# Designing a minibinder against a Granulicella PilT-domain protein

The target was a PilT protein domain protein from Granulicella tundricola, possibly one domain of a longer chain. The site was a largely helical surface, with a hydrophobic centre and polar edges.

Target sequence: MDLLLDSHPMLWSMYEPERLSPSVASLIFDRTNRLFASLGSIMDISHKAAFHKLPLVGSNVYKLLEQLRKYDCTILPITQPDVLAATALPLIHGDPFDRLYIAQAQRHRLTILTKDEHMKKYDVQTIW

Starting 63-residue binder: MLSLKEQKKVLKEFFKIAKKEDPEYAKVADKVIKKFEKIDDKNDDDAFVKLLDAYIEVVEENK

In silico complex, binder last:
């Protein structure tokens, strides 16, 4: 299964794995699944951490990058087609990074691993 | 992988859009765009780190 990690499961898998349900944890740690993360997610995490909206264990987003690489997680750059597709999506979700994730998932045929119910309103597969 | 030059261009465009759509990102978007312009892009070494450094610096300065 090709999984795009939302910000929360990305952080929880690295720092607070007890917050993952058993089914979500099994998806992340199953080596037969391919894990993807967006550069946009990492920037969004950095933004939220700076404004004290997200607790980060270890205080450094660079440790997050290192951990993602250790788990063979592919970090997707943001491409011009991704931005164009994101701007065409409905403004159901106010966070521009979330529409970017959805556009990347659609373009790369990824299932988004997310708890966010607003993402289910878009034409994208989600799992939690 | 996209070159760092291409990633800078695309991200600047993304933050111009985010500026218009979300007041929280409007606070930092112009400064982020200016910071991205200054990134040395003569090679693609550590492109993600260079982009994240620039973004984090702006966000930390404006929290």
């Amino acid at each position: 299964m090709d999984l795009l990690l939302d910000s929360h499961p990305m952080l929880w898998s690295m720092y607070e794995p007890e917050r993952l349900s058993p089914s979500v944890a099994s998806l992340i740690f199953d080596r037969t699944n391919r894990l993807f993360a967006s550069l946009g997610s990492i920037m969004d995490i950095s933004h939220k951490a700076a404004f004290h909206k997200l607790p980060l264990v270890g205080s450094n987003v660079y440790k997050l990058l290192e951990q993602l690489r250790k788990y063979d997680c592919t970090i997707l750059p943001i491409t011009q087609p991704d931005v164009l597709a994101a701007t065409a999506l409905p403004l159901i979700h106010g966070d521009p990074f979330d529409r970017l994730y959805i556009a990347q998932a659609q373009r790369h045929r990824l299932t988004i691993l997310t708890k966010d119910e607003h993402m289910k309103k878009y034409d994208v597969q989600t799992i939690w | 992988m996209l070159s760092l030059k291409e990633q800078k261009k695309v991200l600047k465009e993304f933050f111009k859009i985010a500026k218009k759509e979300d007041p929280e990102y409007a606070k930092v978007a112009d400064k982020v765009i200016k910071k991205f312009e200054k990134i040395d892009d003569k090679n693609d070494d550590d492109a993600f780190v260079k982009l994240l450094d620039a973004y984090i610096e702006v966000v930390e300065e404006n929290k």

The binder's first helix lay across target Ile78, Val83, Pro96 and Phe97, and its third along Leu39, Met43, His47 and Tyr62. All structures and outcomes here came from computational prediction, and none was measured. Every mutation was made in the binder, and each mutant was compared with the working design, the best so far.

## 1. p.Phe14Leu + p.Leu52Val

Binding after p.Phe14Leu + p.Leu52Val was predicted to be weaker. Phe14 had filled a patch formed by target Val83, Pro96, Phe97 and Leu100, of which leucine reached only Phe97. Val52 picked up target Val61 but lost Leu39 and Leu65. Both smaller side chains probably left hydrophobic surface uncovered.

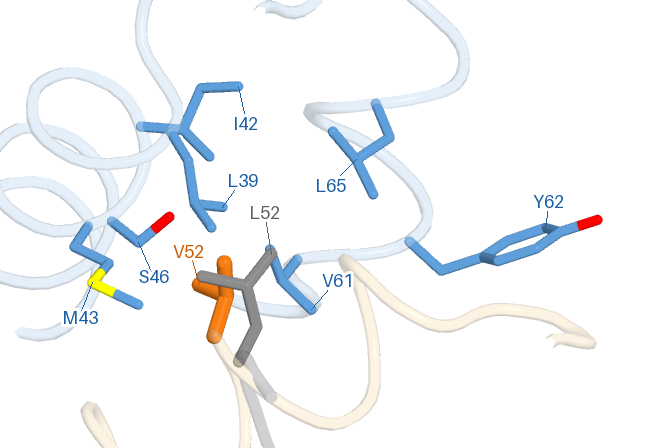
p.Leu52Val near target Leu39, Ile42, Met43 and Leu65, with the old side chain gray, the new one orange and target residues blue. Here and below, any dashes link polar atoms that lie close in one sampled model; the text goes by what most predictions agree on, which may be fewer bonds.

## 2. p.Ala18Val + p.Glu24Lys

Given p.Ala18Val + p.Glu24Lys, the binder was expected to bind about as well as before. Val18 added target Phe97 to its Pro96 contact, while the charge reversal at loop position 24 removed a salt bridge to target Lys53 and a hydrogen bond to His47. Gain and loss may have cancelled.

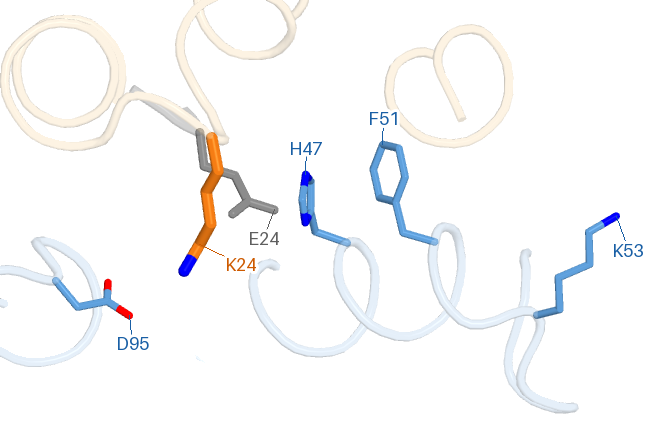
p.Glu24Lys beside target His47, Lys53 and Asp95.

## 3. p.Ile17Thr + p.Val28Ala

The p.Ile17Thr + p.Val28Ala mutant bound worse in the prediction. Ile17 had rested against target Thr87, which the smaller, more polar threonine only grazed. Val28 had hardly reached target His47, so position 17 seemed the likelier cause.

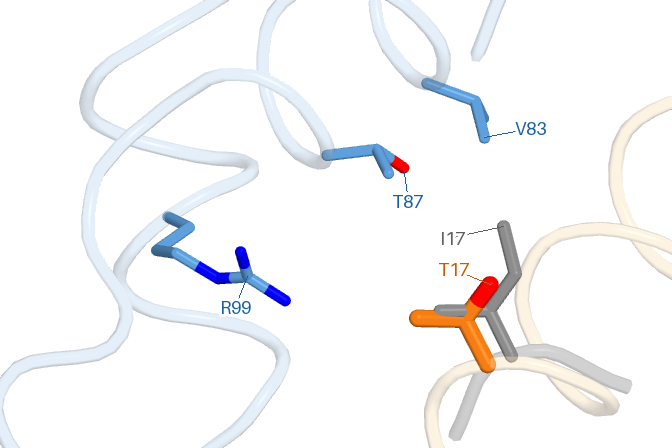
p.Ile17Thr with target Val83, Thr87 and Arg99.

## 4. p.Tyr55Phe + p.Ile56Lys

Following p.Tyr55Phe + p.Ile56Lys, the modelled complex was about equally stable. Phe55 gave up the hydrogen bond to target His47 but still lay against His47 and Met43. Lys56 traded packing on target Ser46 and Tyr62 for a hydrogen bond to the backbone of target Ser59.

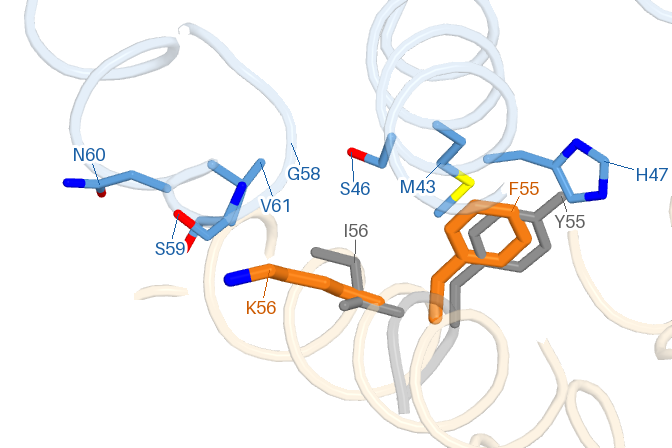
p.Tyr55Phe + p.Ile56Lys among target Met43, Ser46, His47 and Ser59.

## 5. p.Glu24Leu + p.Lys63Ile

Predicted binding after p.Glu24Leu + p.Lys63Ile was essentially unchanged. Leu24 made no lasting contact, and terminal Ile63 met target Ala50 and Phe51 as lysine had. Glu24's polar bonds had now been removed twice without a net penalty, suggesting they contributed little.

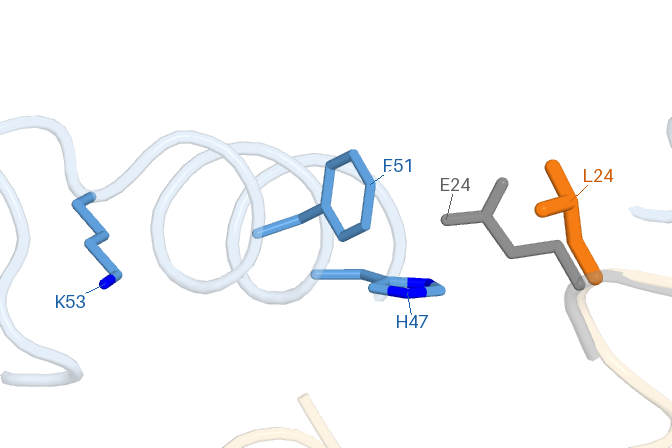
p.Glu24Leu near target His47, Phe51 and Lys53.

## 6. p.Leu11Phe + p.Glu21Ala

With p.Leu11Phe + p.Glu21Ala, the binder was expected to bind less well. Phe11 added target Leu39 to Met43 and Ile78, but the binder's Phe14 and Phe15 lost Val83 and Met43 respectively, perhaps through crowding. Ala21 also removed the salt bridge to target Arg99. Either mutation could have been responsible.

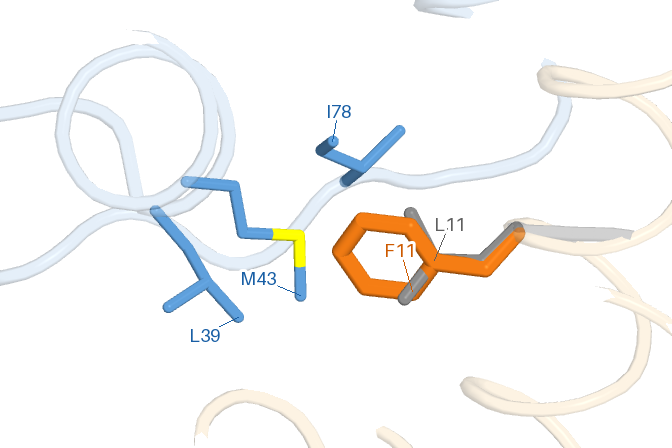
p.Leu11Phe with target Leu39, Met43 and Ile78.

## 7. p.Val10Gly + p.Tyr55Phe

The p.Val10Gly + p.Tyr55Phe mutant was predicted to bind better and became the working design. Glycine gave up most of valine's contact with target Ile78, Thr79 and Gln80, yet the binder's Gln7, Lys9 and Leu11 gained Pro77, Gln80 and Leu39 respectively. Removing bulk may have let the first helix settle differently. Phe55 still covered target Met43 and His47 without the hydroxyl. Neither mutation was tested alone.

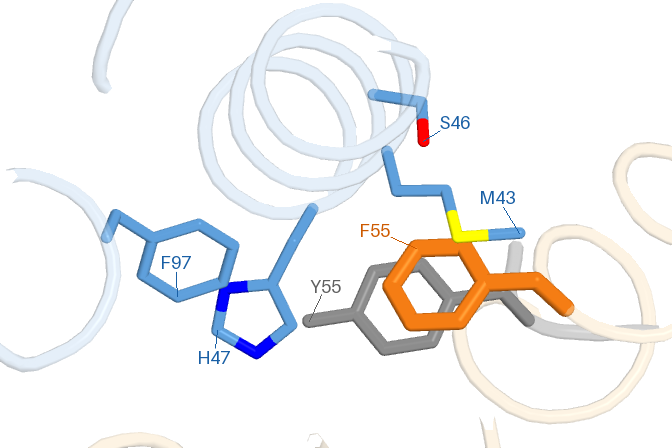
p.Tyr55Phe with target Met43, Ser46, His47 and Phe97.

## 8. p.Glu13Ala + p.Ala18Val

Following p.Glu13Ala + p.Ala18Val, the computed complex was more stable, and both mutations joined the working design. Glu13 had by then only brushed target Gln80 and Val83, whereas alanine sat against Val83. Val18 reached target Pro96 and Phe97, where alanine had merely skimmed Pro96. Both plausibly improved the nonpolar fit of the first helix.

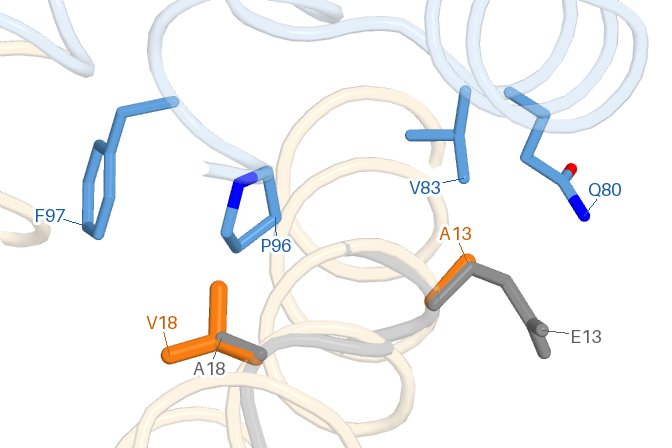
p.Glu13Ala + p.Ala18Val facing target Gln80, Val83, Pro96 and Phe97.

## 9. p.Leu2Ile + p.Tyr25Leu

Binding after p.Leu2Ile + p.Tyr25Leu was modelled as weaker. Ile2 preserved the contacts with target Pro77 and Thr79. Leu25, in the loop, still touched target His47 and Phe97 but could not hydrogen-bond to Asp44, making the loss of tyrosine the likelier cause.

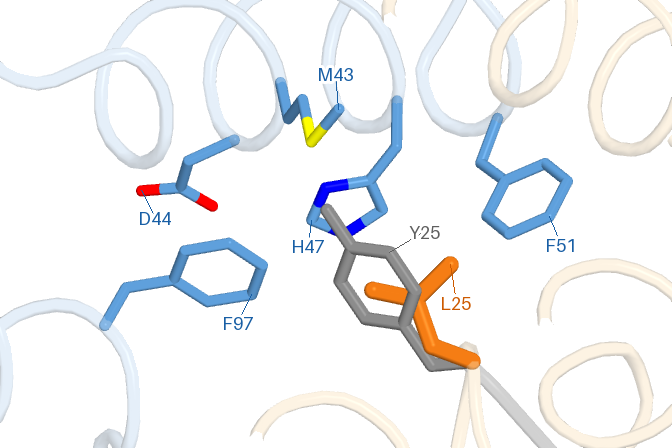
p.Tyr25Leu near target Asp44, His47 and Phe97.

## 10. p.Phe55Leu + p.Glu60Lys

Given p.Phe55Leu + p.Glu60Lys, the binder was expected to bind far worse. Leu55 kept target Met43 but lost His47, and the neighbouring binder Ile56 came away from Tyr62. Position 60 had little contact before and none that held afterwards, so the missing ring probably mattered more, though a charge effect remained possible.

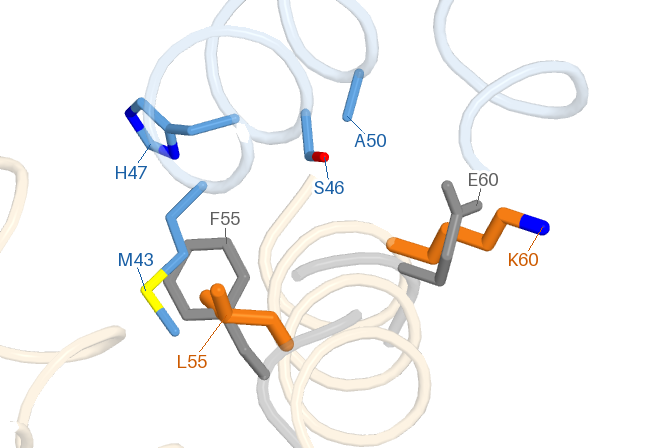
p.Phe55Leu + p.Glu60Lys with target Met43, His47 and Ala50.

## 11. p.Ala13Glu + p.Phe55His

The p.Ala13Glu + p.Phe55His mutant bound worse, according to the model. Restoring glutamate undid the packing on target Val83. His55, smaller and more polar than phenylalanine, retained target Met43 but not His47, and binder Tyr25 lost its hydrogen bond to Asp44. A ring alone was apparently no guarantee of contact with His47.

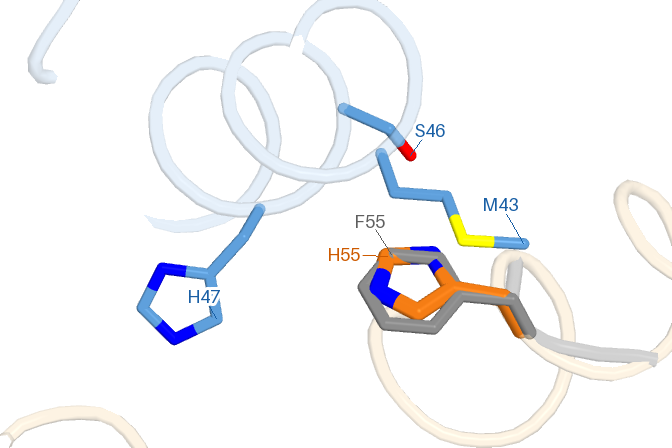
p.Phe55His beside target Met43, Ser46 and His47.

## 12. p.Phe14Tyr + p.Asp53Thr

Following p.Phe14Tyr + p.Asp53Thr, the predicted complex was less stable. Tyr14 stayed in the hydrophobic patch but lost target Pro96, and its hydroxyl may have been unwelcome there. On the third helix, Thr53 failed to keep aspartate's hydrogen bond to target Tyr62.

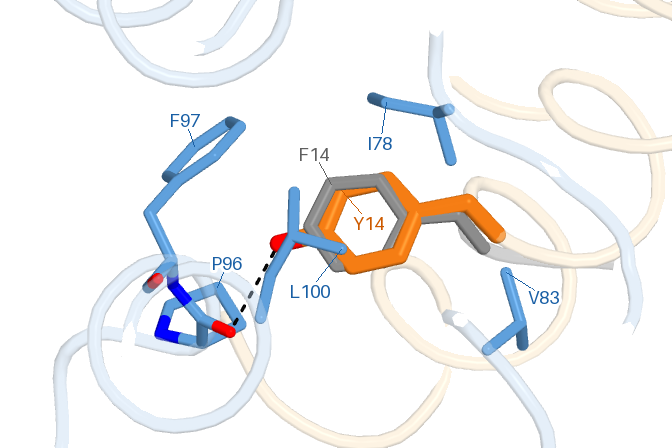
p.Phe14Tyr among target Ile78, Val83, Pro96, Phe97 and Leu100.

## 13. p.Asp22Gly + p.Val59Trp

Computed binding after p.Asp22Gly + p.Val59Trp was much weaker, even though Gly22 removed a like charge near target Asp95. Trp59 touched target His47 as valine had, but the binder's Glu24 and Tyr25 lost their hydrogen bonds to His47 and Asp44. Glycine may have loosened that loop, or tryptophan may have crowded it.

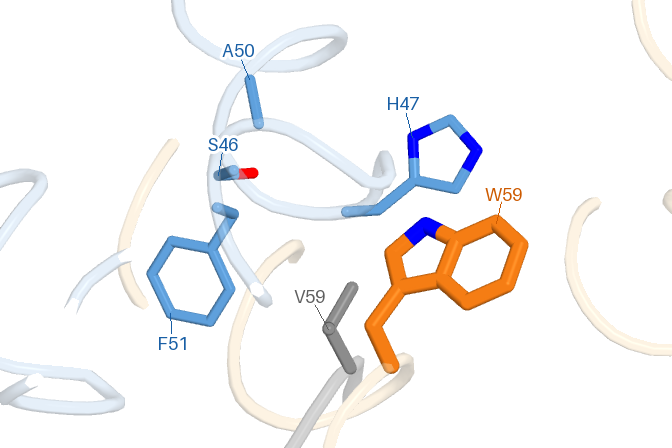
p.Val59Trp near target His47, Ala50 and Phe51.

## 14. p.Lys9His + p.Tyr25Ser

With p.Lys9His + p.Tyr25Ser, the binder was expected to bind much less well. His9 kept the contact with target Gln80. Ser25 hydrogen-bonded to target His47, but lost the bond to Asp44 and the ring's packing on His47 and Phe97. Binder Val18 and Glu21 also left Pro96. A hydroxyl without the ring seemed a poor substitute.

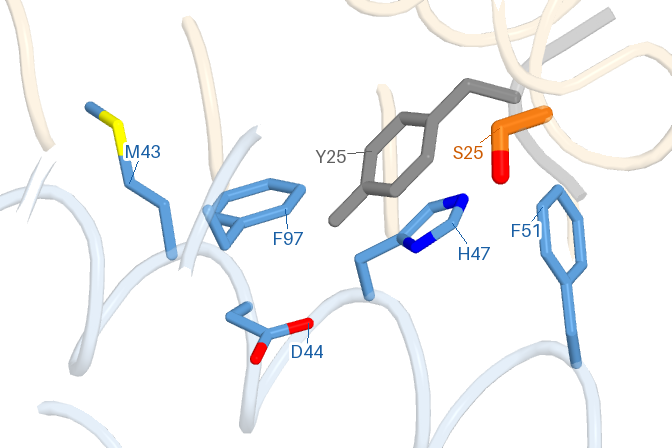
p.Tyr25Ser with target Asp44, His47 and Phe97.

## 15. p.Tyr25Trp + p.Phe55His

The p.Tyr25Trp + p.Phe55His mutant was predicted to bind far worse. Trp25 spread over target Met43, Asp44, His47 and Phe97, but without the hydrogen bond to Asp44. His55 again lost target His47. Weakening both interactions on the same target helix could explain the large drop.

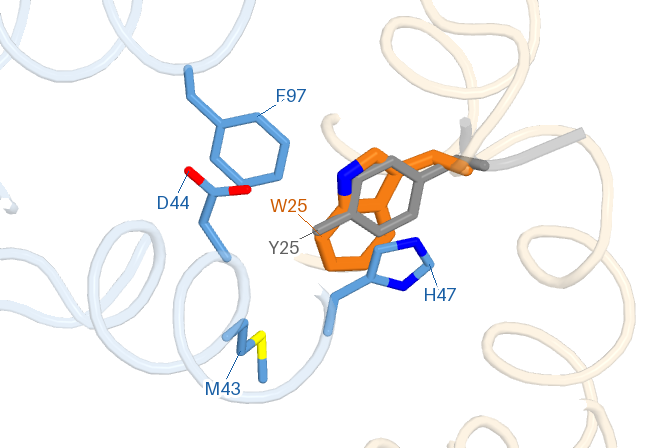
p.Tyr25Trp against target Met43, Asp44, His47 and Phe97.

## 16. p.Leu2Trp + p.Gln7Tyr

Following p.Leu2Trp + p.Gln7Tyr, the modelled complex was less stable. Trp2 kept target Thr79 but lost Pro77, while Tyr7 touched Pro77 as glutamine had. The larger rings found no new partners, though these small contact changes did not fully explain the result.

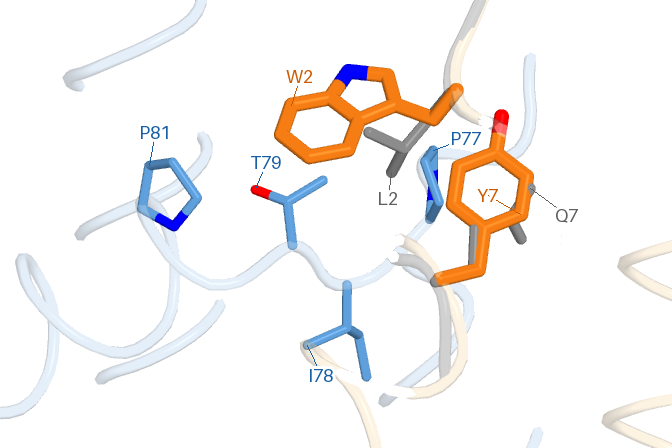
p.Leu2Trp + p.Gln7Tyr beside target Pro77, Ile78 and Thr79.

## The final design and what the target wanted

The best design was mutant 8, carrying p.Val10Gly + p.Glu13Ala + p.Ala18Val + p.Tyr55Phe. It was predicted to bind far better than the starting binder, with a confidently modelled interface.

Final sequence: MLSLKEQKKGLKAFFKIVKKEDPEYAKVADKVIKKFEKIDDKNDDDAFVKLLDAFIEVVEENK

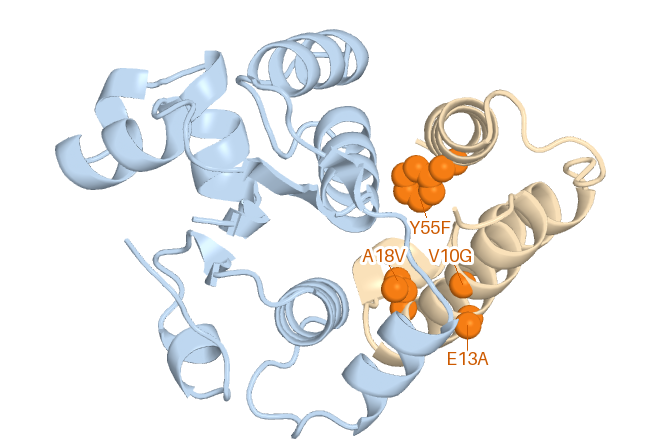
The whole final complex, with the target pale blue, the binder pale orange and side chains that differ from the start as orange spheres.

Although mutations always came in pairs, the predictions favored three well-fitted aromatic residues on the binder: Phe14 in the patch around target Val83, Pro96 and Phe97, Tyr25 linking Asp44, His47 and Phe97, and Phe55 across Met43 and His47. Around them they favored small residues at binder positions 10 and 13, and aliphatic ones at 11, 17, 18 and 52.

Binder Glu21 and Asp53, paired with target Arg99 and Tyr62, looked worth keeping, while Glu24 and Lys63 appeared replaceable. The predictions argued against leucine or histidine at 55, against each replacement tried for Phe14 and Tyr25, and, less certainly, against glycine at 22 and bulky rings at 2, 7, 11 and 59.